# Antibody side chains at the PB1 domain of neutrophil cytosol factor 2

A surface that mixes tyrosine rings, exposed backbone and flexible basic side chains poses a chemical problem: a binder must cover the nonpolar parts while compensating polar groups for the water they lose. This site on the PB1 domain of human neutrophil cytosol factor 2 presents that mixture to an antibody Fv. All structures here are computed, as is every judgment that a swap strengthens, weakens or preserves binding.

Target sequence: PYTLKVHYKYTVVMKTQPGLPYSQVRDMVSKKLELRLEHTKLSYRPRDSNELVPLSEDSMKDAWGQVKNYCLTLWCENT

Starting Fv: VH: EVQLVQSGAEVKKPGASVKVSCKASGYTSTFYYVHWVRQAPGQGLEWIGGIFLYAGTPKYRRKFQGRVTMTADTSTSTVYMELSSLRSEDTAVYYCTRDVPLDDQYYPAYWGQGTLVTVSS VL: DVQVTQSPSSLSASVGDRVTITCRSSQSLLDELGYNELSWYLHKPGKAPQLLIYGASSRASGVPDRFSGSGSGTDFTLTISSLQPEDFATYYCLQNYDDLYTFGQGTKVEIK

The two are predicted to dock like this:
Amino acid sequence: PYTLKVHYKYTVVMKTQPGLPYSQVRDMVSKKLELRLEHTKLSYRPRDSNELVPLSEDSMKDAWGQVKNYCLTLWCENT
Amino acid sequence: EVQLVQSGAEVKKPGASVKVSCKASGYTSTFYYVHWVRQAPGQGLEWIGGIFLYAGTPKYRRKFQGRVTMTADTSTSTVYMELSSLRSEDTAVYYCTRDVPLDDQYYPAYWGQGTLVTVSS
Amino acid sequence: DVQVTQSPSSLSASVGDRVTITCRSSQSLLDELGYNELSWYLHKPGKAPQLLIYGASSRASGVPDRFSGSGSGTDFTLTISSLQPEDFATYYCLQNYDDLYTFGQGTKVEIK
């Protein structure tokens, strides 16, 4: 299991399994932060970038590649 | 159950490079780091760096930054460490090791047999 | 970088002795989930290192009960309750809290 760290208005930490698809990661974060699924907007930061990129089905593989020391870091906005 | 088999001993001259391989058998997941650790004669264990297999992204101790390159070939379950600009103090046994999940954390637990690299003029 | 310092550097002991080795970290190794990211390894010449203790206090599979680990945060101890002939080796602590791992300098346990 990996550590999932999510920066929202506050930071939460939980355990996750590596390689989960986007929908499952979003569901975990939505549940942890008590947000509605449709209002849970997630982003990650690609290597060597100062910019956040939306997390999606298409970007999830790249996001798993940004793991450092078994920790995936995401940013969350309630939309 | 996982075995790490390293390439054979190397003898090099100062200024040359060496590339050591580490092939995994058995379990082949890419969601782990493989690390390189060395021991010079009369010295302790020294962590050199590691590579996250999924992304092929290395991390290096600052002392080795610029001289070491770690790469992975997931199709052959093999990782490589190349150390350049060799000096006599680089003479050491080099180990690869793979992390294992234990109580939801990760620790180096599978080790290769070691590769002696000798740097002499 | 996180540094870990072992004490003593070496010791001489007899079979049956109780051996205590300490490892001190330059910063806390206790993570946000309550795990201490410190482990202990045994290393003999000509053999690969062997994991003994993980998470400061948990024995790895197949490690005899005479090995125990304790401590939290910055101060950690490995204890061998009754030294056996096969225990003469060099022992290392490893911190894996930081992105860049660090071994202690090692403690050589020699036959008296």
């Amino acid at each position: 299991p990996y550590t999932l760290k999510v920066h929202y208005k506050y930071t939460v930490v939980m355990k996750t399994q590596p390689g989960l698809p986007y929908s499952q990661v979003r569901d975990m974060v939505s549940k942890k932060l008590e947000l509605r699924l449709e209002h849970t907007k997630l982003s990650y930061r690609p290597r060597d970038s100062n910019e956040l990129v939306p997390l999606s089905e298409d970007s999830m593989k790249d996001a798993w590649g940004q793991v450092k020391n078994y920790c995936l870091t995401l940013w969350c906005e309630n939309t | 159950e996982v075995q790490l088999v390293q390439s054979g001993a190397e003898v090099k001259k100062p200024g040359a490079s060496v590339k050591v391989s580490c092939k995994a058998s058995g379990y082949t997941s890419t969601f782990y780091y493989v690390h390189w650790v060395r021991q010079a004669p009369g010295q302790g264990l020294e962590w050199i760096g590691g590579i996250f297999l999924y992304a092929g992204t290395p991390k290096y101790r600052r002392k080795f930054q610029g001289r070491v390159t770690m790469t992975a070939d997931t199709s052959t379950s093999t990782v490589y460490m190349e150390l350049s600009s060799l000096r006599s103090e680089d003479t050491a046994v080099y180990y690869c090791t793979r992390d294992v999940p234990l109580d939801d954390q990760y620790y180096p637990a599978y080790w290769g047999q070691g590769t002696l690299v000798t740097v002499s003029s | 970088d996180v540094q870990v310092t072992q004490s003593p550097s070496s010791l001489s002991a007899s079979v049956g002795d109780r051996v205590t080795i300490t490892c001190r970290s330059s910063q806390s190794l206790l993570d946000e989930l309550g795990y201490n990211e410190l482990s202990w390894y045994l290393h003999k010449p000509g053999k690969a290192p062997q994991l003994l203790i993980y998470g400061a206090s948990s024995r790895a599979s197949g490690v005899p009960d005479r090995f125990s680990g304790s401590g939290s945060g910055t101060d950690f101890t490995l204890t061998i309750s009754s030294l056996q002939p096969e225990d003469f080796a060099t022992y290392y602590c490893l911190q894996n809290y930081d992105d860049l791992y660090t071994f202690g300098q090692g403690t050589k346990v020699e036959i008296k």

Binder residues carry H: for the heavy chain or L: for the light chain, and target residues have no prefix. Numbering is sequential along each chain.

Initially, H:Phe31, H:Phe52 and H:Tyr106 gather around target Tyr2, while H:Tyr33, H:Asp99 and H:Tyr106 meet Tyr70. H:Tyr54 lies against the helical residues Trp64 and Gly65, and the light chain reaches Lys5, Val13, Lys15 and Asn69.

## The Lys5 strand and the Tyr70 loop

Design 1 combines H:p.Thr57Ser and L:p.Glu32Asp. All told, it is predicted to bind about as well as the starting Fv. In CDR-H2, serine lacks threonine's methyl group and gives up contact with Arg47, only grazing Gly65. In CDR-L1, the shorter aspartate keeps the salt bridge to Lys5 and also meets Val13, so either acid appears to reach the lysine. The starting Fv remains the template, the best design so far, on which new swaps are made.

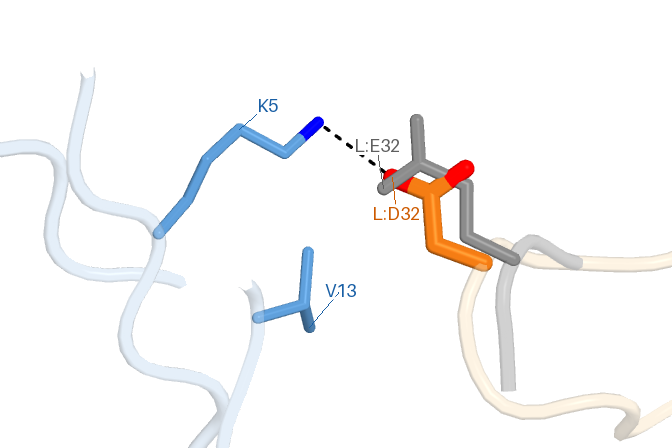
L:p.Glu32Asp beside target Lys5 and Val13, with the old side chain gray, the new one orange and target residues blue. These views use one predicted model apiece and draw its polar contacts as dashes; the text counts only contacts that most of the models share.

Design 2, with H:p.Tyr33Phe and H:p.Pro101Glu, merits attention because it greatly improves predicted binding. In CDR-H1, losing the hydroxyl removes a hydrogen bond to the Asn69 backbone, but the ring still rests on Asn69 and Tyr70. L:Asn96 and L:Asp99 now hydrogen-bond to Asn69. In CDR-H3, glutamate reaches Pro1, whereas proline had no lasting contact. The gain may reflect this contact, a freer loop or the rearrangement around Asn69, and neither swap can be credited alone. Both enter the template.

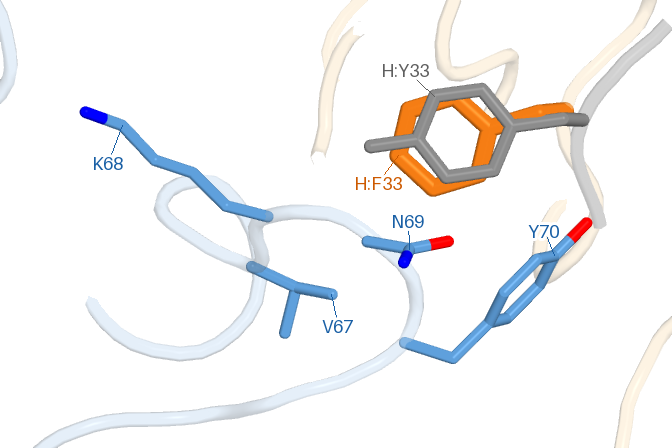
H:p.Tyr33Phe with target Val67, Lys68, Asn69 and Tyr70.

## CDR-H2 and the surface around Gly65

Design 3 carries H:p.Phe52Tyr and H:p.Thr57Ser. Benchmarked against the template, it ranks about equally for predicted binding. H:Tyr52 keeps the ring's contacts with Gly65 and Val67 and adds hydrogen bonds to Tyr2 and the Trp64 backbone. H:Ser57 touches Arg47 without threonine's hydrogen bond, and H:Phe31 loses some packing. The new bonds may only repay these losses and the cost of dehydrating a hydroxyl. Neither swap is kept.

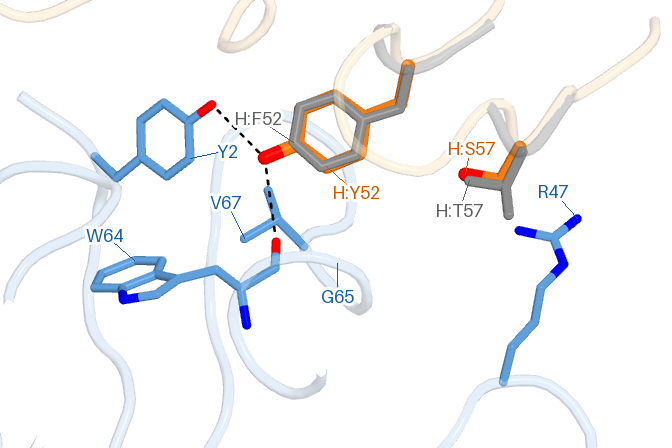
H:p.Phe52Tyr and H:p.Thr57Ser with target Tyr2, Arg47, Trp64, Gly65 and Val67.

Design 4 pairs H:p.Phe52Tyr with L:p.Asp99Glu and is, by prediction, probably a neutral change. The tyrosine forms the same hydrogen bonds, while the longer acid in CDR-L3 trades a bond to the Asn69 backbone for contact with Lys68. Extra hydrogen bonds again bring no evident benefit, and the template stands.

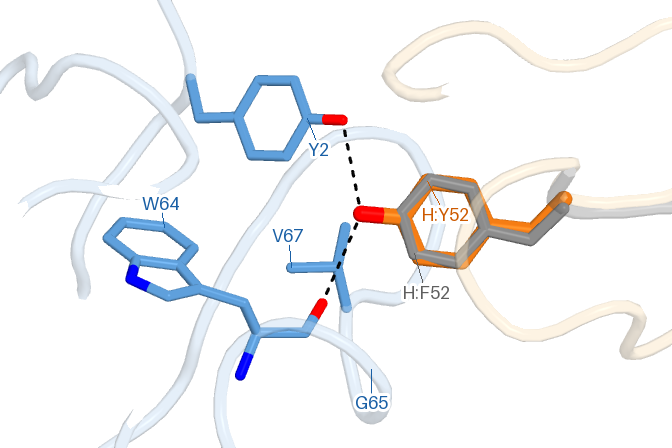
H:p.Phe52Tyr with target Tyr2, Trp64, Gly65 and Val67.

Design 5 introduces H:p.Thr57Ser and H:p.Asp103Gly. Overall, its modelled binding is essentially unchanged. Serine retains the hydrogen bond to Arg47 but loses the packing, and CDR-H3 position 103 has no stable target contact with either residue. H:Tyr54 gains contact with Lys61 while packing on Tyr2, Asn69 and Val13 thins, changes that may be minor or offsetting. The swaps are set aside.

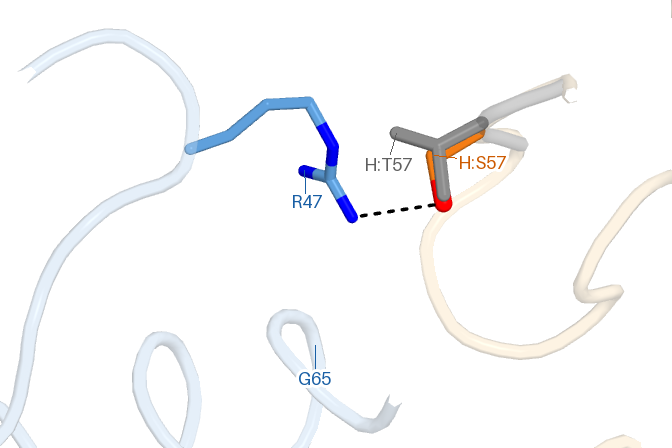
H:p.Thr57Ser with target Arg47 and Gly65.

## Contacts across the heavy and light loops

Design 6 brings together H:p.Ala55Ser, H:p.Gln105Gly, L:p.Glu32Asp and L:p.Asp99Glu, a set of interest because it slightly improves predicted binding. H:Ser55 sits on Gly65 as alanine did, and H:Gly105 gives up a glancing contact with Lys15. L:Asp32 preserves the contacts with Lys5 and Val13, while L:Glu99 shifts from Asn69 to Lys68. Elsewhere, H:Asp104 releases Pro1 and Lys15. These contacts do not explain the gain, although glycine might let CDR-H3 settle with less strain. All four swaps join the template.

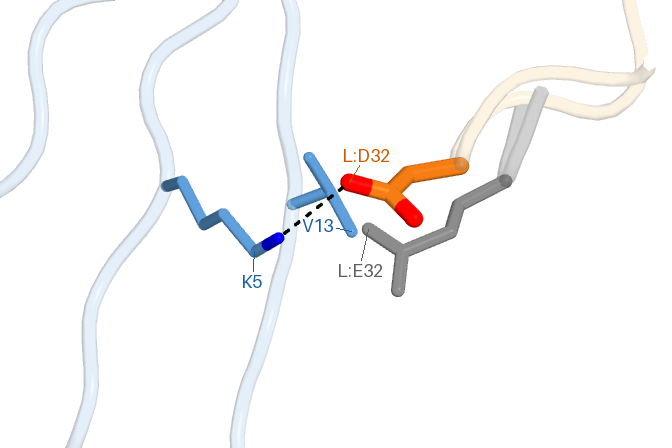
L:p.Glu32Asp with target Lys5 and Val13.

Design 7 carries H:p.Phe31Asn, H:p.Tyr54Gln, H:p.Asp103Glu and L:p.Glu99Gln. Compared with the template, it ranks far lower for predicted binding, and its placement on the target is unreliable. In the template, H:Phe31 covers Pro18 and Gly19, while H:Tyr54 covers Trp64 and Gly65 and bonds to the Lys61 backbone. H:Asp103 only brushes Pro1 and Lys15, and L:Glu99 touches Lys68. Amides are poor substitutes for broad aromatic faces, so ring loss is a plausible cause, though not an isolated one. No swap is retained.

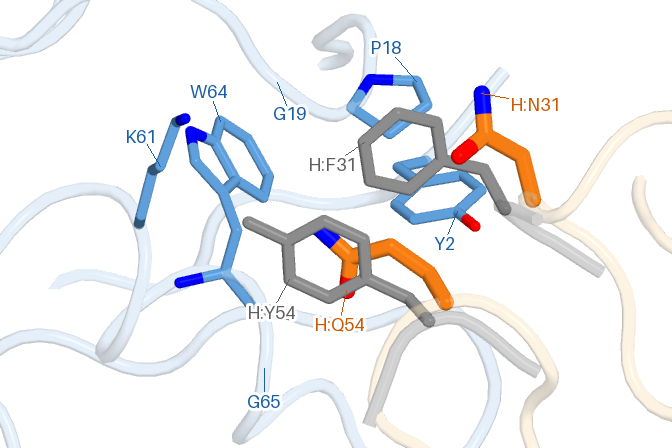
H:p.Phe31Asn and H:p.Tyr54Gln with target Tyr2, Pro18, Gly19, Lys61, Trp64 and Gly65.

Design 8, with H:p.Thr57Asn and H:p.Glu101Asp, is computed to be probably neutral. Asparagine reproduces threonine's hydrogen bond and packing at Arg47 and adds a bond to the Gly65 backbone. Aspartate still reaches Pro1. Both positions seem to tolerate a similar polar side chain of different length, and the template is unchanged.

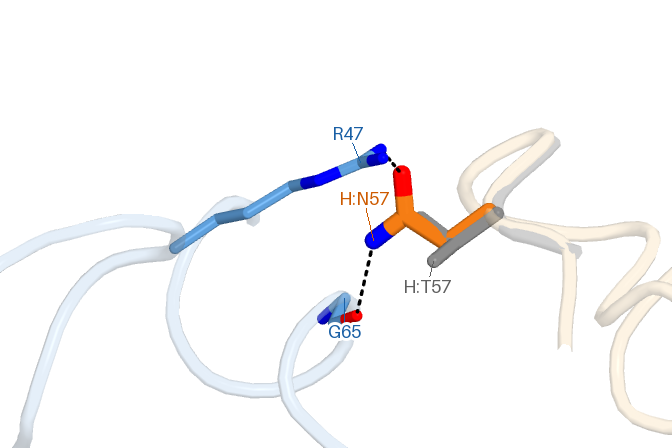
H:p.Thr57Asn with target Arg47 and Gly65.

Design 9 combines H:p.Thr57Ser and H:p.Val100Ala. On balance, it is expected to bind more weakly. Serine keeps only the hydrogen bond to Arg47, neither residue at H:100 steadily touches the target, and L:Asp32 loses Val13. Because the serine appeared in three neutral designs, suspicion falls on the alanine: valine's branched side chain may support the shape of CDR-H3. Both swaps are dropped.

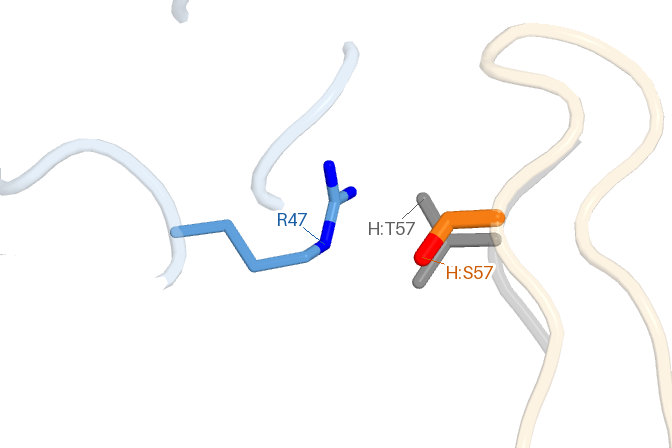
H:p.Thr57Ser with target Arg47.

Design 10, with H:p.Phe52Tyr and H:p.Asp103Gly, merits attention because it impairs predicted binding. H:Tyr52 stays on Val67 and bonds to Tyr2, this time without the Trp64 bond. Glycine loses a faint contact with Lys15, which gains a salt bridge to H:Asp104. The contacts do not account for the decline. Each swap appeared in a neutral design on the previous template, so their combination or the new background may matter. Neither is carried forward.

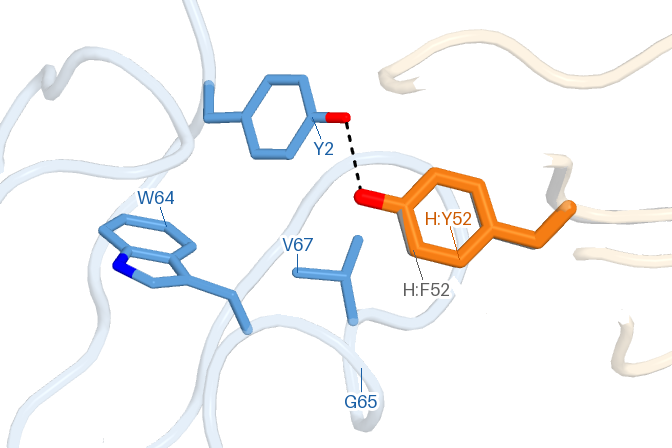
H:p.Phe52Tyr with target Tyr2, Trp64, Gly65 and Val67.

## Pro1, Tyr2 and the surrounding rim

Design 11 introduces H:p.Glu101Val and H:p.Tyr106Phe. Set against the template, it ranks far lower for computed binding, and no dependable complex emerges. In the template, H:Glu101 touches Pro1, and H:Tyr106 lies against Pro1, Tyr2 and Tyr70. Removing both a carboxylate and a hydroxyl may leave this part of CDR-H3 too nonpolar for its surroundings, but the two effects cannot be separated. The template stands.

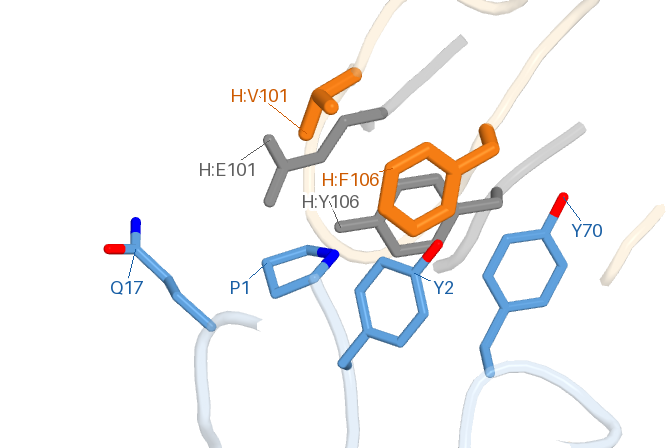
H:p.Tyr106Phe and H:p.Glu101Val with target Pro1, Tyr2, Gln17 and Tyr70.

Design 12 pairs H:p.Ser29Asp with L:p.Glu37Lys and is, by prediction, probably a slightly better binder. Neither position, in CDR-H1 and CDR-L1 respectively, holds a stable target contact before or after. However, L:Tyr35 now leans against Lys15, suggesting an indirect effect through loop shape or charge distribution. Both swaps enter the template.

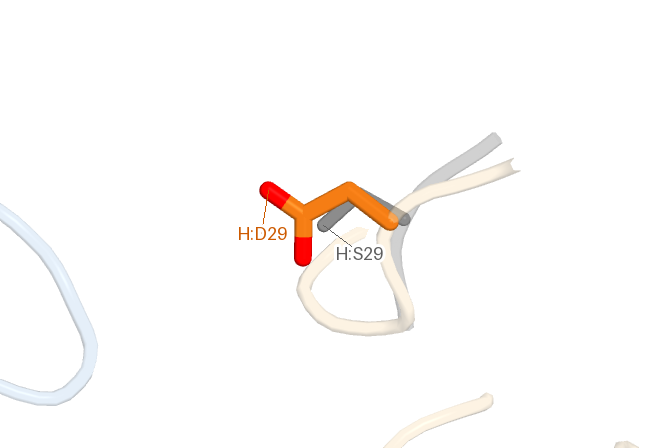
H:p.Ser29Asp, with no target residue near enough to be drawn.

Design 13 combines H:p.Thr57Asp, H:p.Glu101Pro, H:p.Asp103Gly and H:p.Tyr106Phe. All told, it is predicted to bind far more weakly. H:Asp57 adds a salt bridge to Arg47, but the like-charged H:Lys59 also comes close to that arginine. Proline loses the Pro1 contact, H:Gly103 merely grazes Pro1, and Lys15 exchanges L:Tyr35 for a salt bridge to H:Asp104. H:Phe106 keeps the ring's packing. As in design 11, the acid at H:101 and the hydroxyl at H:106 disappear together, suggesting that at least one matters. None of these swaps is kept.

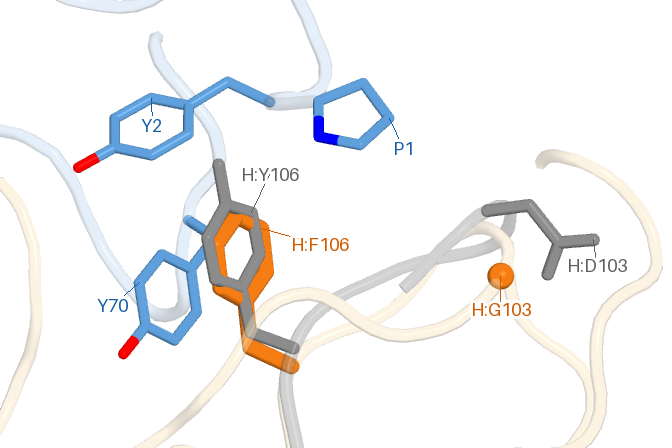
H:p.Tyr106Phe and H:p.Asp103Gly with target Pro1, Tyr2 and Tyr70.

Design 14, with H:p.Tyr106Trp and L:p.Glu99Asp, is of interest because it weakens modelled binding. Tryptophan stays against Tyr2 and Tyr70 but replaces packing on Pro1 with a hydrogen bond to its backbone. L:Asp99 bonds to the Asn69 backbone, whereas glutamate only brushed Lys68 and Asn69. Since earlier templates accommodate this aspartate, the bulkier indole is the likelier cause, though it is not tested alone. The template is unchanged.

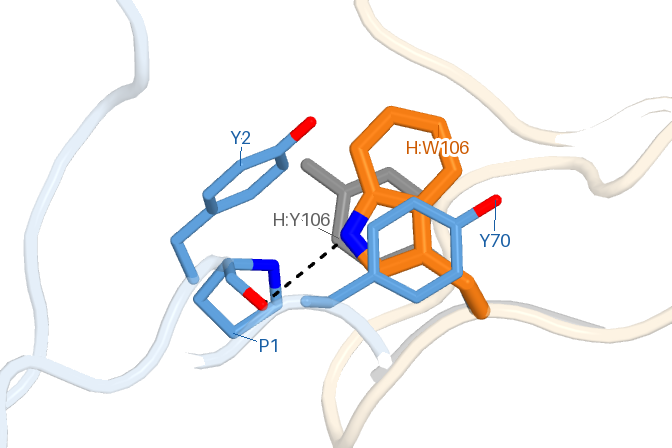
H:p.Tyr106Trp with target Pro1, Tyr2 and Tyr70.

## The whole interface

Design 12 is the best overall and is predicted to bind far better than the starting Fv. It carries H:p.Ser29Asp, H:p.Tyr33Phe, H:p.Ala55Ser, H:p.Pro101Glu, H:p.Gln105Gly, L:p.Glu32Asp, L:p.Glu37Lys and L:p.Asp99Glu.

Final Fv: VH: EVQLVQSGAEVKKPGASVKVSCKASGYTDTFYFVHWVRQAPGQGLEWIGGIFLYSGTPKYRRKFQGRVTMTADTSTSTVYMELSSLRSEDTAVYYCTRDVELDDGYYPAYWGQGTLVTVSS VL: DVQVTQSPSSLSASVGDRVTITCRSSQSLLDDLGYNKLSWYLHKPGKAPQLLIYGASSRASGVPDRFSGSGSGTDFTLTISSLQPEDFATYYCLQNYDELYTFGQGTKVEIK

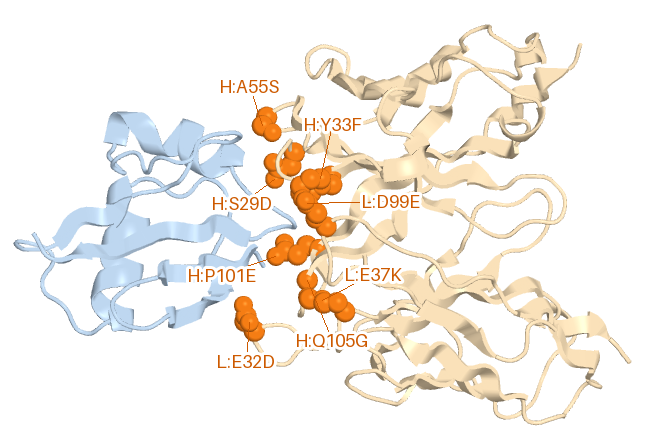
The whole final complex, with the target pale blue, the binder pale orange and side chains that differ from the start as orange spheres.

The predictions favor an aromatic heavy-chain surface: H:Phe31 on Pro18 and Gly19, H:Phe33 on Tyr70, H:Phe52 on Val67, H:Tyr54 on Lys61, Trp64 and Gly65, and H:Tyr106 among Pro1, Tyr2 and Tyr70. Acids complement these rings, with H:Asp99 bonding to Tyr70, either acid at H:101 beside Pro1, and either at L:32 pairing with Lys5. Small residues suit H:55, and neutral polar ones suit H:57. L:Leu33 covers Val13, L:Tyr35 holds Lys15, and the CDR-L3 backbone engages Asn69.

The predictions disfavor designs that replace the H:31 and H:54 rings with amides, remove the H:101 acid together with the H:106 hydroxyl, enlarge H:Tyr106 or trim H:Val100, although each warning rests on combined swaps. They favor preserving the aromatic packing and its neighboring acids over simply adding hydrogen bonds or salt bridges, which repeatedly appear without any predicted gain.